Researcher: A lone tryptophan marks one end of the mostly helical site on our target, a SKP1-like protein from flowering plants (Mesangiospermae).

The target sequence is: MITLKSSDGEEFQIEEAVAMELQTIRHMIEDDCADNGIPLPNVDSKILSKVIEYCKKHVQASPKPTESGTSSSTSTAAAAPAEDLKSFDAEFVKVDQATLFDLILAANYLNIKGLLDLTCQTVADMIKGKTPEEIRKTFNIKNDFTPEEKAEIRRENQWAFE

The starting minibinder, 79 residues long, is: RRYRLARRLDLDLDGEPYVVRLFAPRNGDPNRMILRVEYPDGRLYDFVFRRYNRRTRRLYLWIIRARNEREAFREFARQ

Here is the predicted structure of the unmutated complex.
Amino acid sequence: MITLKSSDGEEFQIEEAVAMELQTIRHMIEDDCADNGIPLPNVDSKILSKVIEYCKKHVQASPKPTESGTSSSTSTAAAAPAEDLKSFDAEFVKVDQATLFDLILAANYLNIKGLLDLTCQTVADMIKGKTPEEIRKTFNIKNDFTPEEKAEIRRENQWAFE
Amino acid sequence: RRYRLARRLDLDLDGEPYVVRLFAPRNGDPNRMILRVEYPDGRLYDFVFRRYNRRTRRLYLWIIRARNEREAFREFARQ
């Protein structure tokens, strides 16, 4: 069992197989440096809970190869787990937009390829075929940034103005 | 704040090829990224994610219809 500590101080105990899906922390698990829990300072408990839910479902669906002499001709059950995962994934991304974007940030930070692919595809699906005005409505974008906030954003993205 | 291409996805959405690119800061800041969606005809839509502070989770997004990333970002700055 591996203990993860969210940015807001909640602890989550998960199986090592699930924790290994968080590639950013694999080093600590493999080196037995996880005895006091692994802090995740950039992921709060709400988002970490959802990340763990995703990883648990996808670990359970993965076939485990063994050396016990199992017949190789009968291990092609990937179609049934793939159909369950497809339904799970579709339901998983039915979240509000703030949660969706936080999941993208978390998946990138934790280097969880499947979750990143799922969430990025979800954004692309949401905007395909839409005009800029329709996209703004879909994401409920409000142009309420202060001049100071806009200036900060411009400074942080200076590369675009060179 | 320099960015690097962290991931590229080639997607087939209803038979049409889309490309999604994720750009992440070189300094490893986990609160920022750019998600670029490229339509089959070359249009670009940049989603610039920034968590302004953890309590508000304030994200900003701009919609850029341009031929290149420099034009896309300049359009946001003019708004």
């Amino acid at each position: 069992m591996i203990t993860l500590k969210s940015s807001d101080g909640e602890e989550f105990q998960i199986e090592e197989a699930v924790a290994m899906e968080l590639q950013t922390i694999r080093h600590m698990i493999e080196d037995d440096c996880a005895d006091n829990g692994i802090p995740l300072p950039n992921v709060d408990s709400k988002i970490l809970s959802k990340v763990i839910e995703y990883c648990k479902k996808h670990v359970q669906a993965s076939p485990k190869p063994t050396e016990s002499g199992t017949s190789s001709s009968t291990s092609t059950a990937a179609a049934a787990p793939a159909e369950d995962l497809k339904s799970f994934d579709a339901e998983f991304v039915k979240v509000d937009q703030a949660t969706l974007f936080d999941l993208i940030l978390a998946a990138n930070y934790l280097n969880i390829k499947g979750l990143l692919d799922l969430t990025c595809q979800t954004v692309a699906d949401m905007i395909k075929g839409k005009t800029p005005e329709e996209i703004r409505k879909t994401f409920n974008i409000k142009n309420d940034f202060t001049p100071e906030e806009k200036a900060e954003i411009r400074r942080e993205n200076q590369w675009a103005f060179e | 704040r320099r960015y690097r291409l962290a991931r590229r996805l080639d997607l087939d959405l209803d038979g049409e090829p889309y490309v999604v690119r994720l750009f992440a800061p070189r300094n490893g800041d986990p609160n920022r990224m750019i998600l670029r969606v490229e339509y089959p005809d070359g249009r670009l839509y940049d989603f610039v994610f920034r968590r302004y502070n953890r309590r508000t989770r304030r994200l900003y997004l701009w919609i850029i219809r341009a031929r290149n990333e420099r034009e896309a970002f300049r359009e946001f700055a003019r708004q």

Modeller: Every structure and binding outcome here is a computational prediction, not an assay result. Each mutant is built on the current lead and compared with it.

Researcher: Binder Arg50, on strand 4, forms a salt bridge with target Glu156. Which way does phenylalanine in place of Arg50 shift affinity?

Modeller: Sharply upward, in the prediction. The binder repositions, and the ring lies against target Phe101, Ile104 and Leu105. Covering this hydrophobic patch probably outweighs the lost salt bridge. This mutant becomes the current lead.

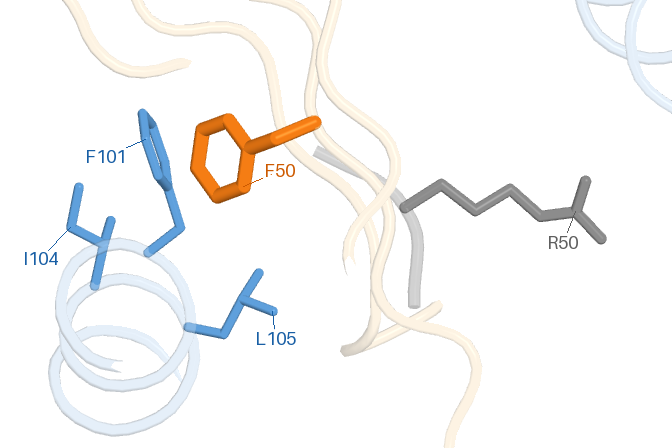
Phenylalanine (orange) in place of Arg50 (gray, old binder overlaid on the new pose), with target Phe101, Ile104 and Leu105 (blue). Here and below, any dashes link polar atoms that lie close in one sampled model; some don't hold up in repeat predictions, and the text doesn't count them.

Researcher: Binder Ala24, on strand 2, grazes target Asn108. Is leucine in place of Ala24 likely to hurt the interaction?

Modeller: Yes, it likely hurts badly. Leucine still only brushes Asn108, while binder Leu22 loses target Ile104 and Cys120. The extra bulk may disturb neighbouring packing.

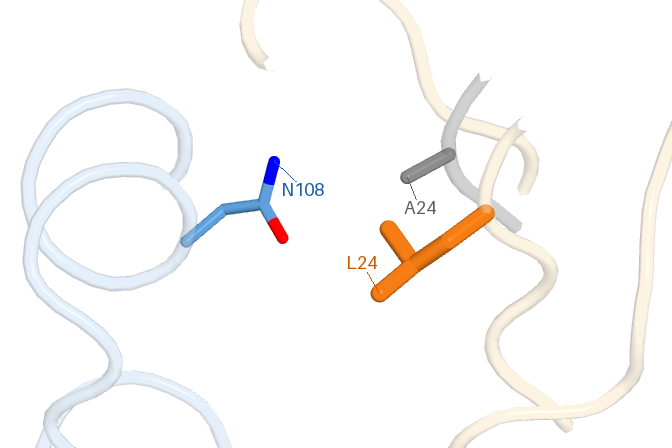
Leucine in place of Ala24, beside target Asn108.

Researcher: Glu69, on the binder's helix, rests against target Trp159. How would lysine in place of Glu69 alter engagement?

Modeller: Predicted engagement is about the same. Lysine also meets Trp159, suggesting that this contact tolerates either charge. Glu69 stays.

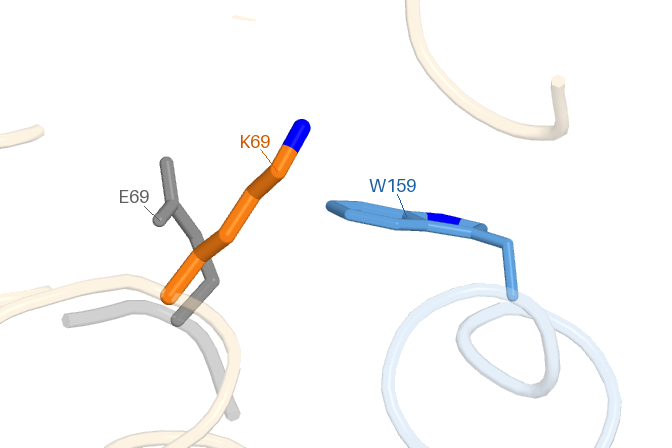
Lysine in place of Glu69, beside target Trp159.

Researcher: Binder Arg7, on strand 1, touches target Leu116 and the like-charged Lys113, and forms a salt bridge with Asp117. What would you expect from tyrosine in place of Arg7?

Modeller: Stronger predicted binding. Tyrosine keeps the Lys113 and Leu116 contacts and hydrogen-bonds to Asp117, probably relieving repulsion while preserving the fit. This is now the current lead.

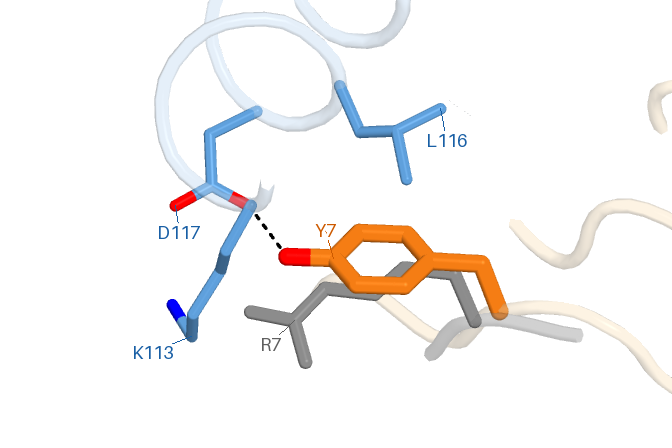
Tyrosine in place of Arg7, with target Lys113, Leu116 and Asp117.

Researcher: Binder Glu16, on strand 2, has no consistent target partner. Is binding worse or better with arginine in place of Glu16?

Modeller: Neither, as modelled. Arginine finds no lasting partner either, which may be why. The change is not kept.

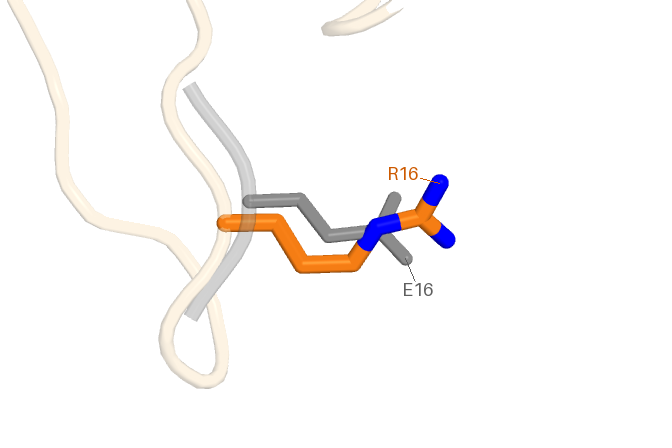
Arginine in place of Glu16, with no target residue near enough to show.

Researcher: Binder Phe50 covers target Phe101, Ile104 and Leu105. Where does affinity go with leucine in place of Phe50?

Modeller: Predicted affinity drops steeply. Leucine retains only Phe101, and binder Leu22 and Leu35 lose target Cys120. Hydrophobicity alone seems insufficient without the ring's breadth.

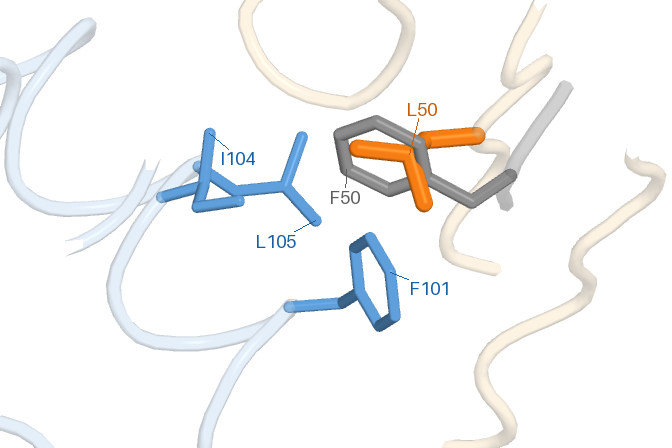
Leucine in place of Phe50, with target Phe101, Ile104 and Leu105.

Researcher: Phe76, on the binder's helix, leans on target Ile153. Would isoleucine in place of Phe76 hurt?

Modeller: No, the modelled interaction holds roughly steady. Isoleucine also reaches Ile153, so a smaller hydrophobic group apparently suffices here. Phe76 stays.

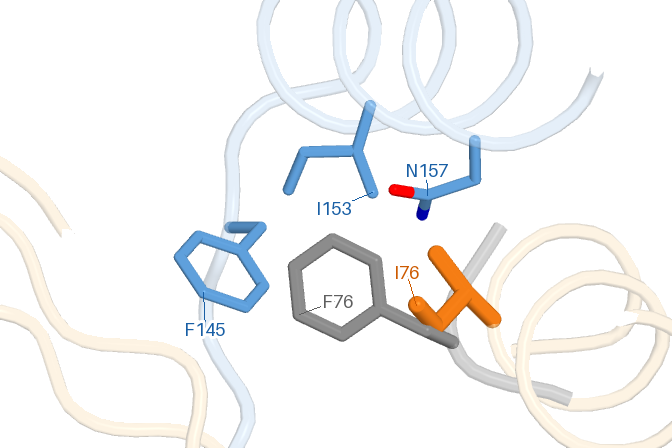
Isoleucine in place of Phe76, with target Phe145, Ile153 and Asn157.

Researcher: Binder Arg32, on strand 3, makes a salt bridge to target Glu156. How would asparagine in place of Arg32 affect engagement?

Modeller: It should leave engagement much the same. Asparagine gives up the bridge and just skims target Leu105. Either the bridge matters little, or new hydrogen bonds from binder Arg70 to the target backbone compensate. The current lead stands.

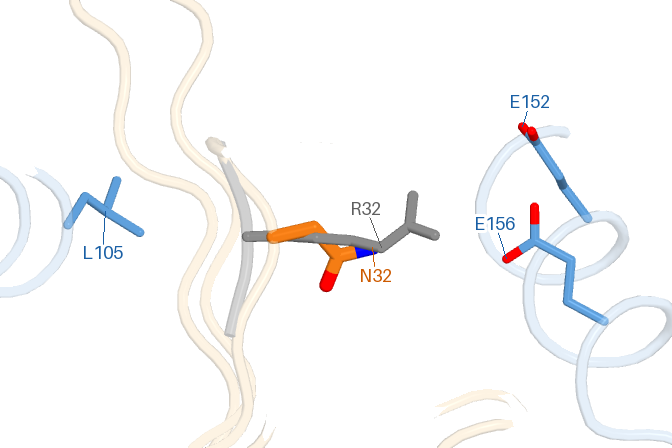
Asparagine in place of Arg32, with target Leu105, Glu152 and Glu156.

Researcher: Back at the binder's ring over target Phe101, Ile104 and Leu105, what should proline in place of Phe50 do to binding?

Modeller: It is expected to weaken it greatly. The pose shifts, and proline makes no stable target contact. Besides removing the aromatic surface, it may distort strand 4, since it lacks a backbone hydrogen-bond donor.

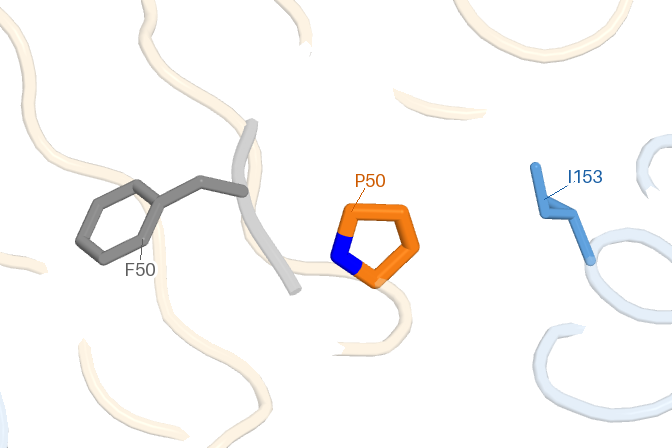
Proline in place of Phe50, near target Ile153, with the old binder overlaid on the new pose.

Researcher: At that same hydrophobic contact, is binding worse or better with glutamine in place of Phe50?

Modeller: Far worse, by prediction. The binder moves, leaving glutamine only glancing off target Ile153 and Glu156. A polar amide is probably a poor match for the patch the ring occupies.

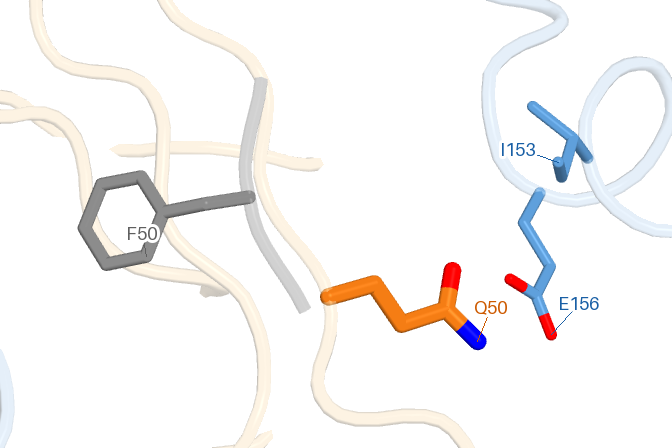
Glutamine in place of Phe50, near target Ile153 and Glu156, with the old binder overlaid on the new pose.

Researcher: Binder Ile63, on strand 5, nestles against target Ile135, Phe139 and Ile141. Which way does alanine in place of Ile63 move affinity?

Modeller: Neither way appreciably, as computed. Alanine keeps Ile135, and its backbone hydrogen-bonds to target Arg136, perhaps offsetting the lost packing. Ile63 stays.

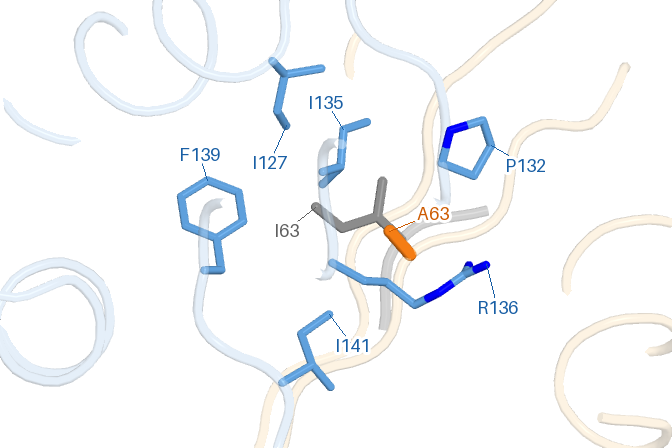
Alanine in place of Ile63, with target residues including Ile135, Arg136, Phe139 and Ile141.

Researcher: Binder Ala6, on strand 1, scarcely reaches target Asn108. Is threonine in place of Ala6 likely to do harm?

Modeller: No, predicted binding stays similar. Threonine hydrogen-bonds to Asn108, but that may merely replace bonds to water. The change is not carried forward.

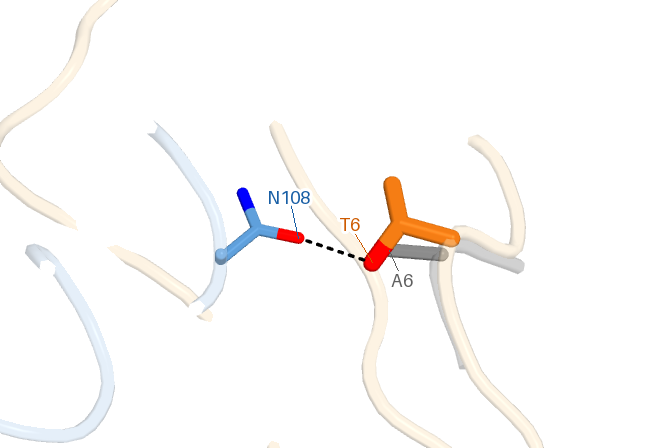
Threonine in place of Ala6, beside target Asn108.

Researcher: Pro30, in a binder loop, touches target Asn42. How would alanine in place of Pro30 affect engagement?

Modeller: Modelled engagement is essentially unchanged. Alanine makes the same contact, so proline's rigidity seems dispensable. The current lead stands.

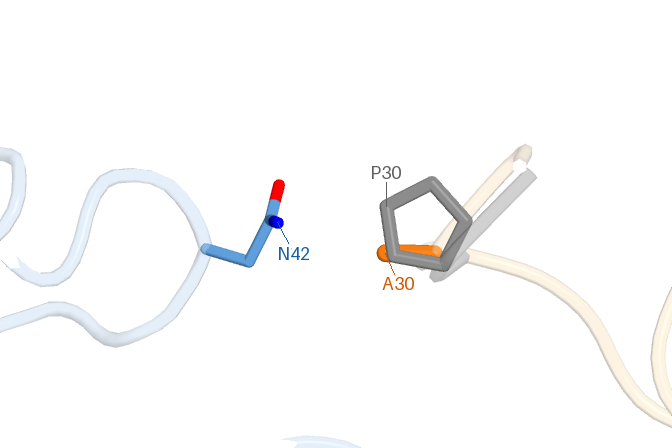
Alanine in place of Pro30, beside target Asn42.

Researcher: What would you expect from tyrosine in place of Phe50, adding a hydroxyl where the binder meets target Phe101, Ile104 and Leu105?

Modeller: Much weaker predicted binding. Tyrosine keeps Phe101 and Leu105 and hydrogen-bonds to target Asp102, but loses Ile104, while binder Leu22 and Leu35 lose target Cys120. Accommodating the hydroxyl may pull the hydrophobic surfaces out of register.

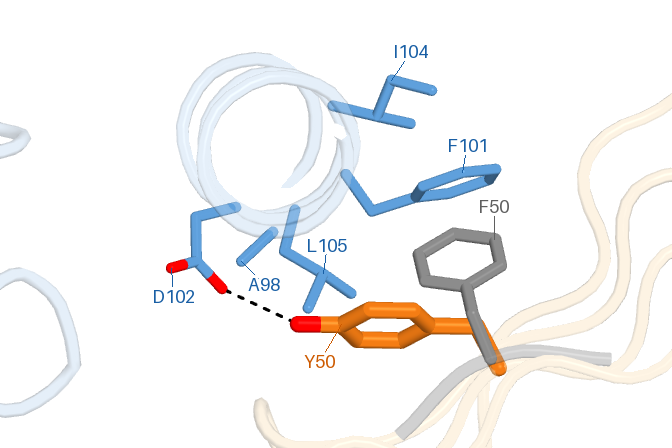
Tyrosine in place of Phe50, with target Ala98, Phe101, Asp102, Ile104 and Leu105.

Researcher: In the current lead, Phe47 on strand 4 has no persistent target contact. Is binding worse or better with tryptophan in place of Phe47?

Modeller: Better, as predicted, and this mutant becomes the current lead. Tryptophan has no persistent contact either, so direct packing doesn't explain the gain. Elsewhere, binder Leu9 reaches target Cys120 and binder Glu16 replaces Asp14 in a salt bridge to target Lys128, suggesting an indirect effect on how the binder sits.

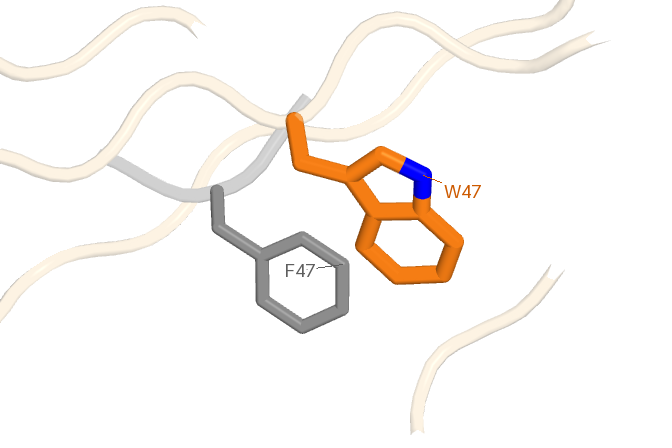
Tryptophan in place of Phe47, with the old binder overlaid on the new pose and no target residue near enough to show.

Researcher: Arg1, at the binder's N-terminus, lies against target Trp159. In which direction does phenylalanine in place of Arg1 shift affinity?

Modeller: Downward, in the prediction. Phenylalanine still touches Trp159, so the cause is unclear locally. Losses elsewhere may contribute, including the salt bridge from binder Arg51 to target Glu156.

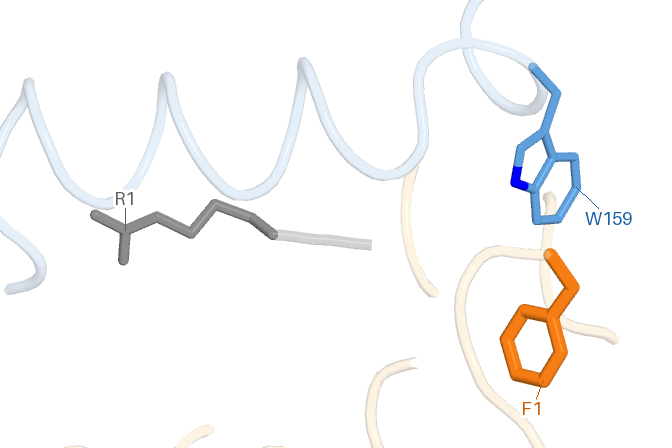
Phenylalanine in place of Arg1, beside target Trp159, with the old binder overlaid on the new pose.

Researcher: Binder Leu9, on strand 1, sits against target Asp117, Cys120 and Gln121. Would arginine in place of Leu9 hurt the interaction?

Modeller: Yes, it is predicted to. Arginine gains a salt bridge to Asp117 but loses Cys120 and Gln121. The charge pair probably cannot repay the lost packing.

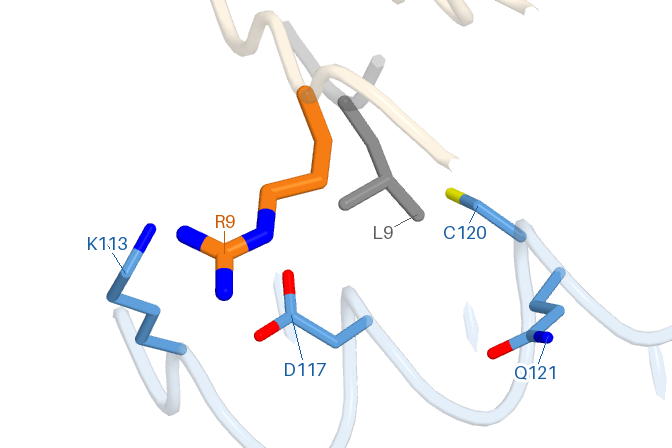
Arginine in place of Leu9, with target Lys113, Asp117, Cys120 and Gln121.

Researcher: Which design comes out best overall?

Modeller: The one with phenylalanine in place of Arg50, tyrosine in place of Arg7 and tryptophan in place of Phe47. It is predicted to bind far better than the start, with a confidently modelled interface.

Its sequence is: RRYRLAYRLDLDLDGEPYVVRLFAPRNGDPNRMILRVEYPDGRLYDWVFFRYNRRTRRLYLWIIRARNEREAFREFARQ

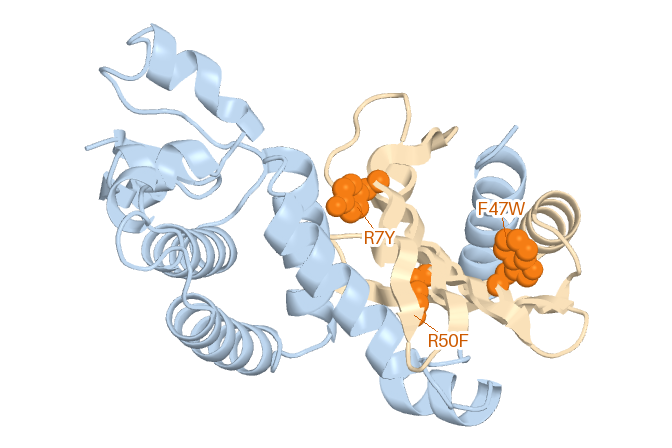
The final complex, with the target pale blue, the binder pale orange and the changed side chains as orange spheres.

Researcher: So what does this target want from a binder?

Modeller: The predictions favor a sheet that lays hydrophobic side chains across the target's helices. Binder position 50 strongly prefers phenylalanine to arginine, leucine, proline, glutamine or even tyrosine. Those comparisons precede Trp47; in the final design, the ring keeps target Phe101 but now meets Val123, Ile127 and Phe139, while binder Met33 covers target Ile104 and Leu105.

They also favor uncharged tyrosine at binder position 7, by target Leu116 and Asp117, leucine at 9 against target Cys120 and Gln121, and tryptophan at 47, probably as indirect support. They argue against arginine at 7 or 9, leucine at 24 and phenylalanine at 1. Binder positions 6, 16, 30, 32, 63, 69 and 76 each tolerate the one change tried, without clear gain. Around target Phe101 and Cys120, the predictions favor keeping close nonpolar packing over trading it for a hydrogen bond or salt bridge.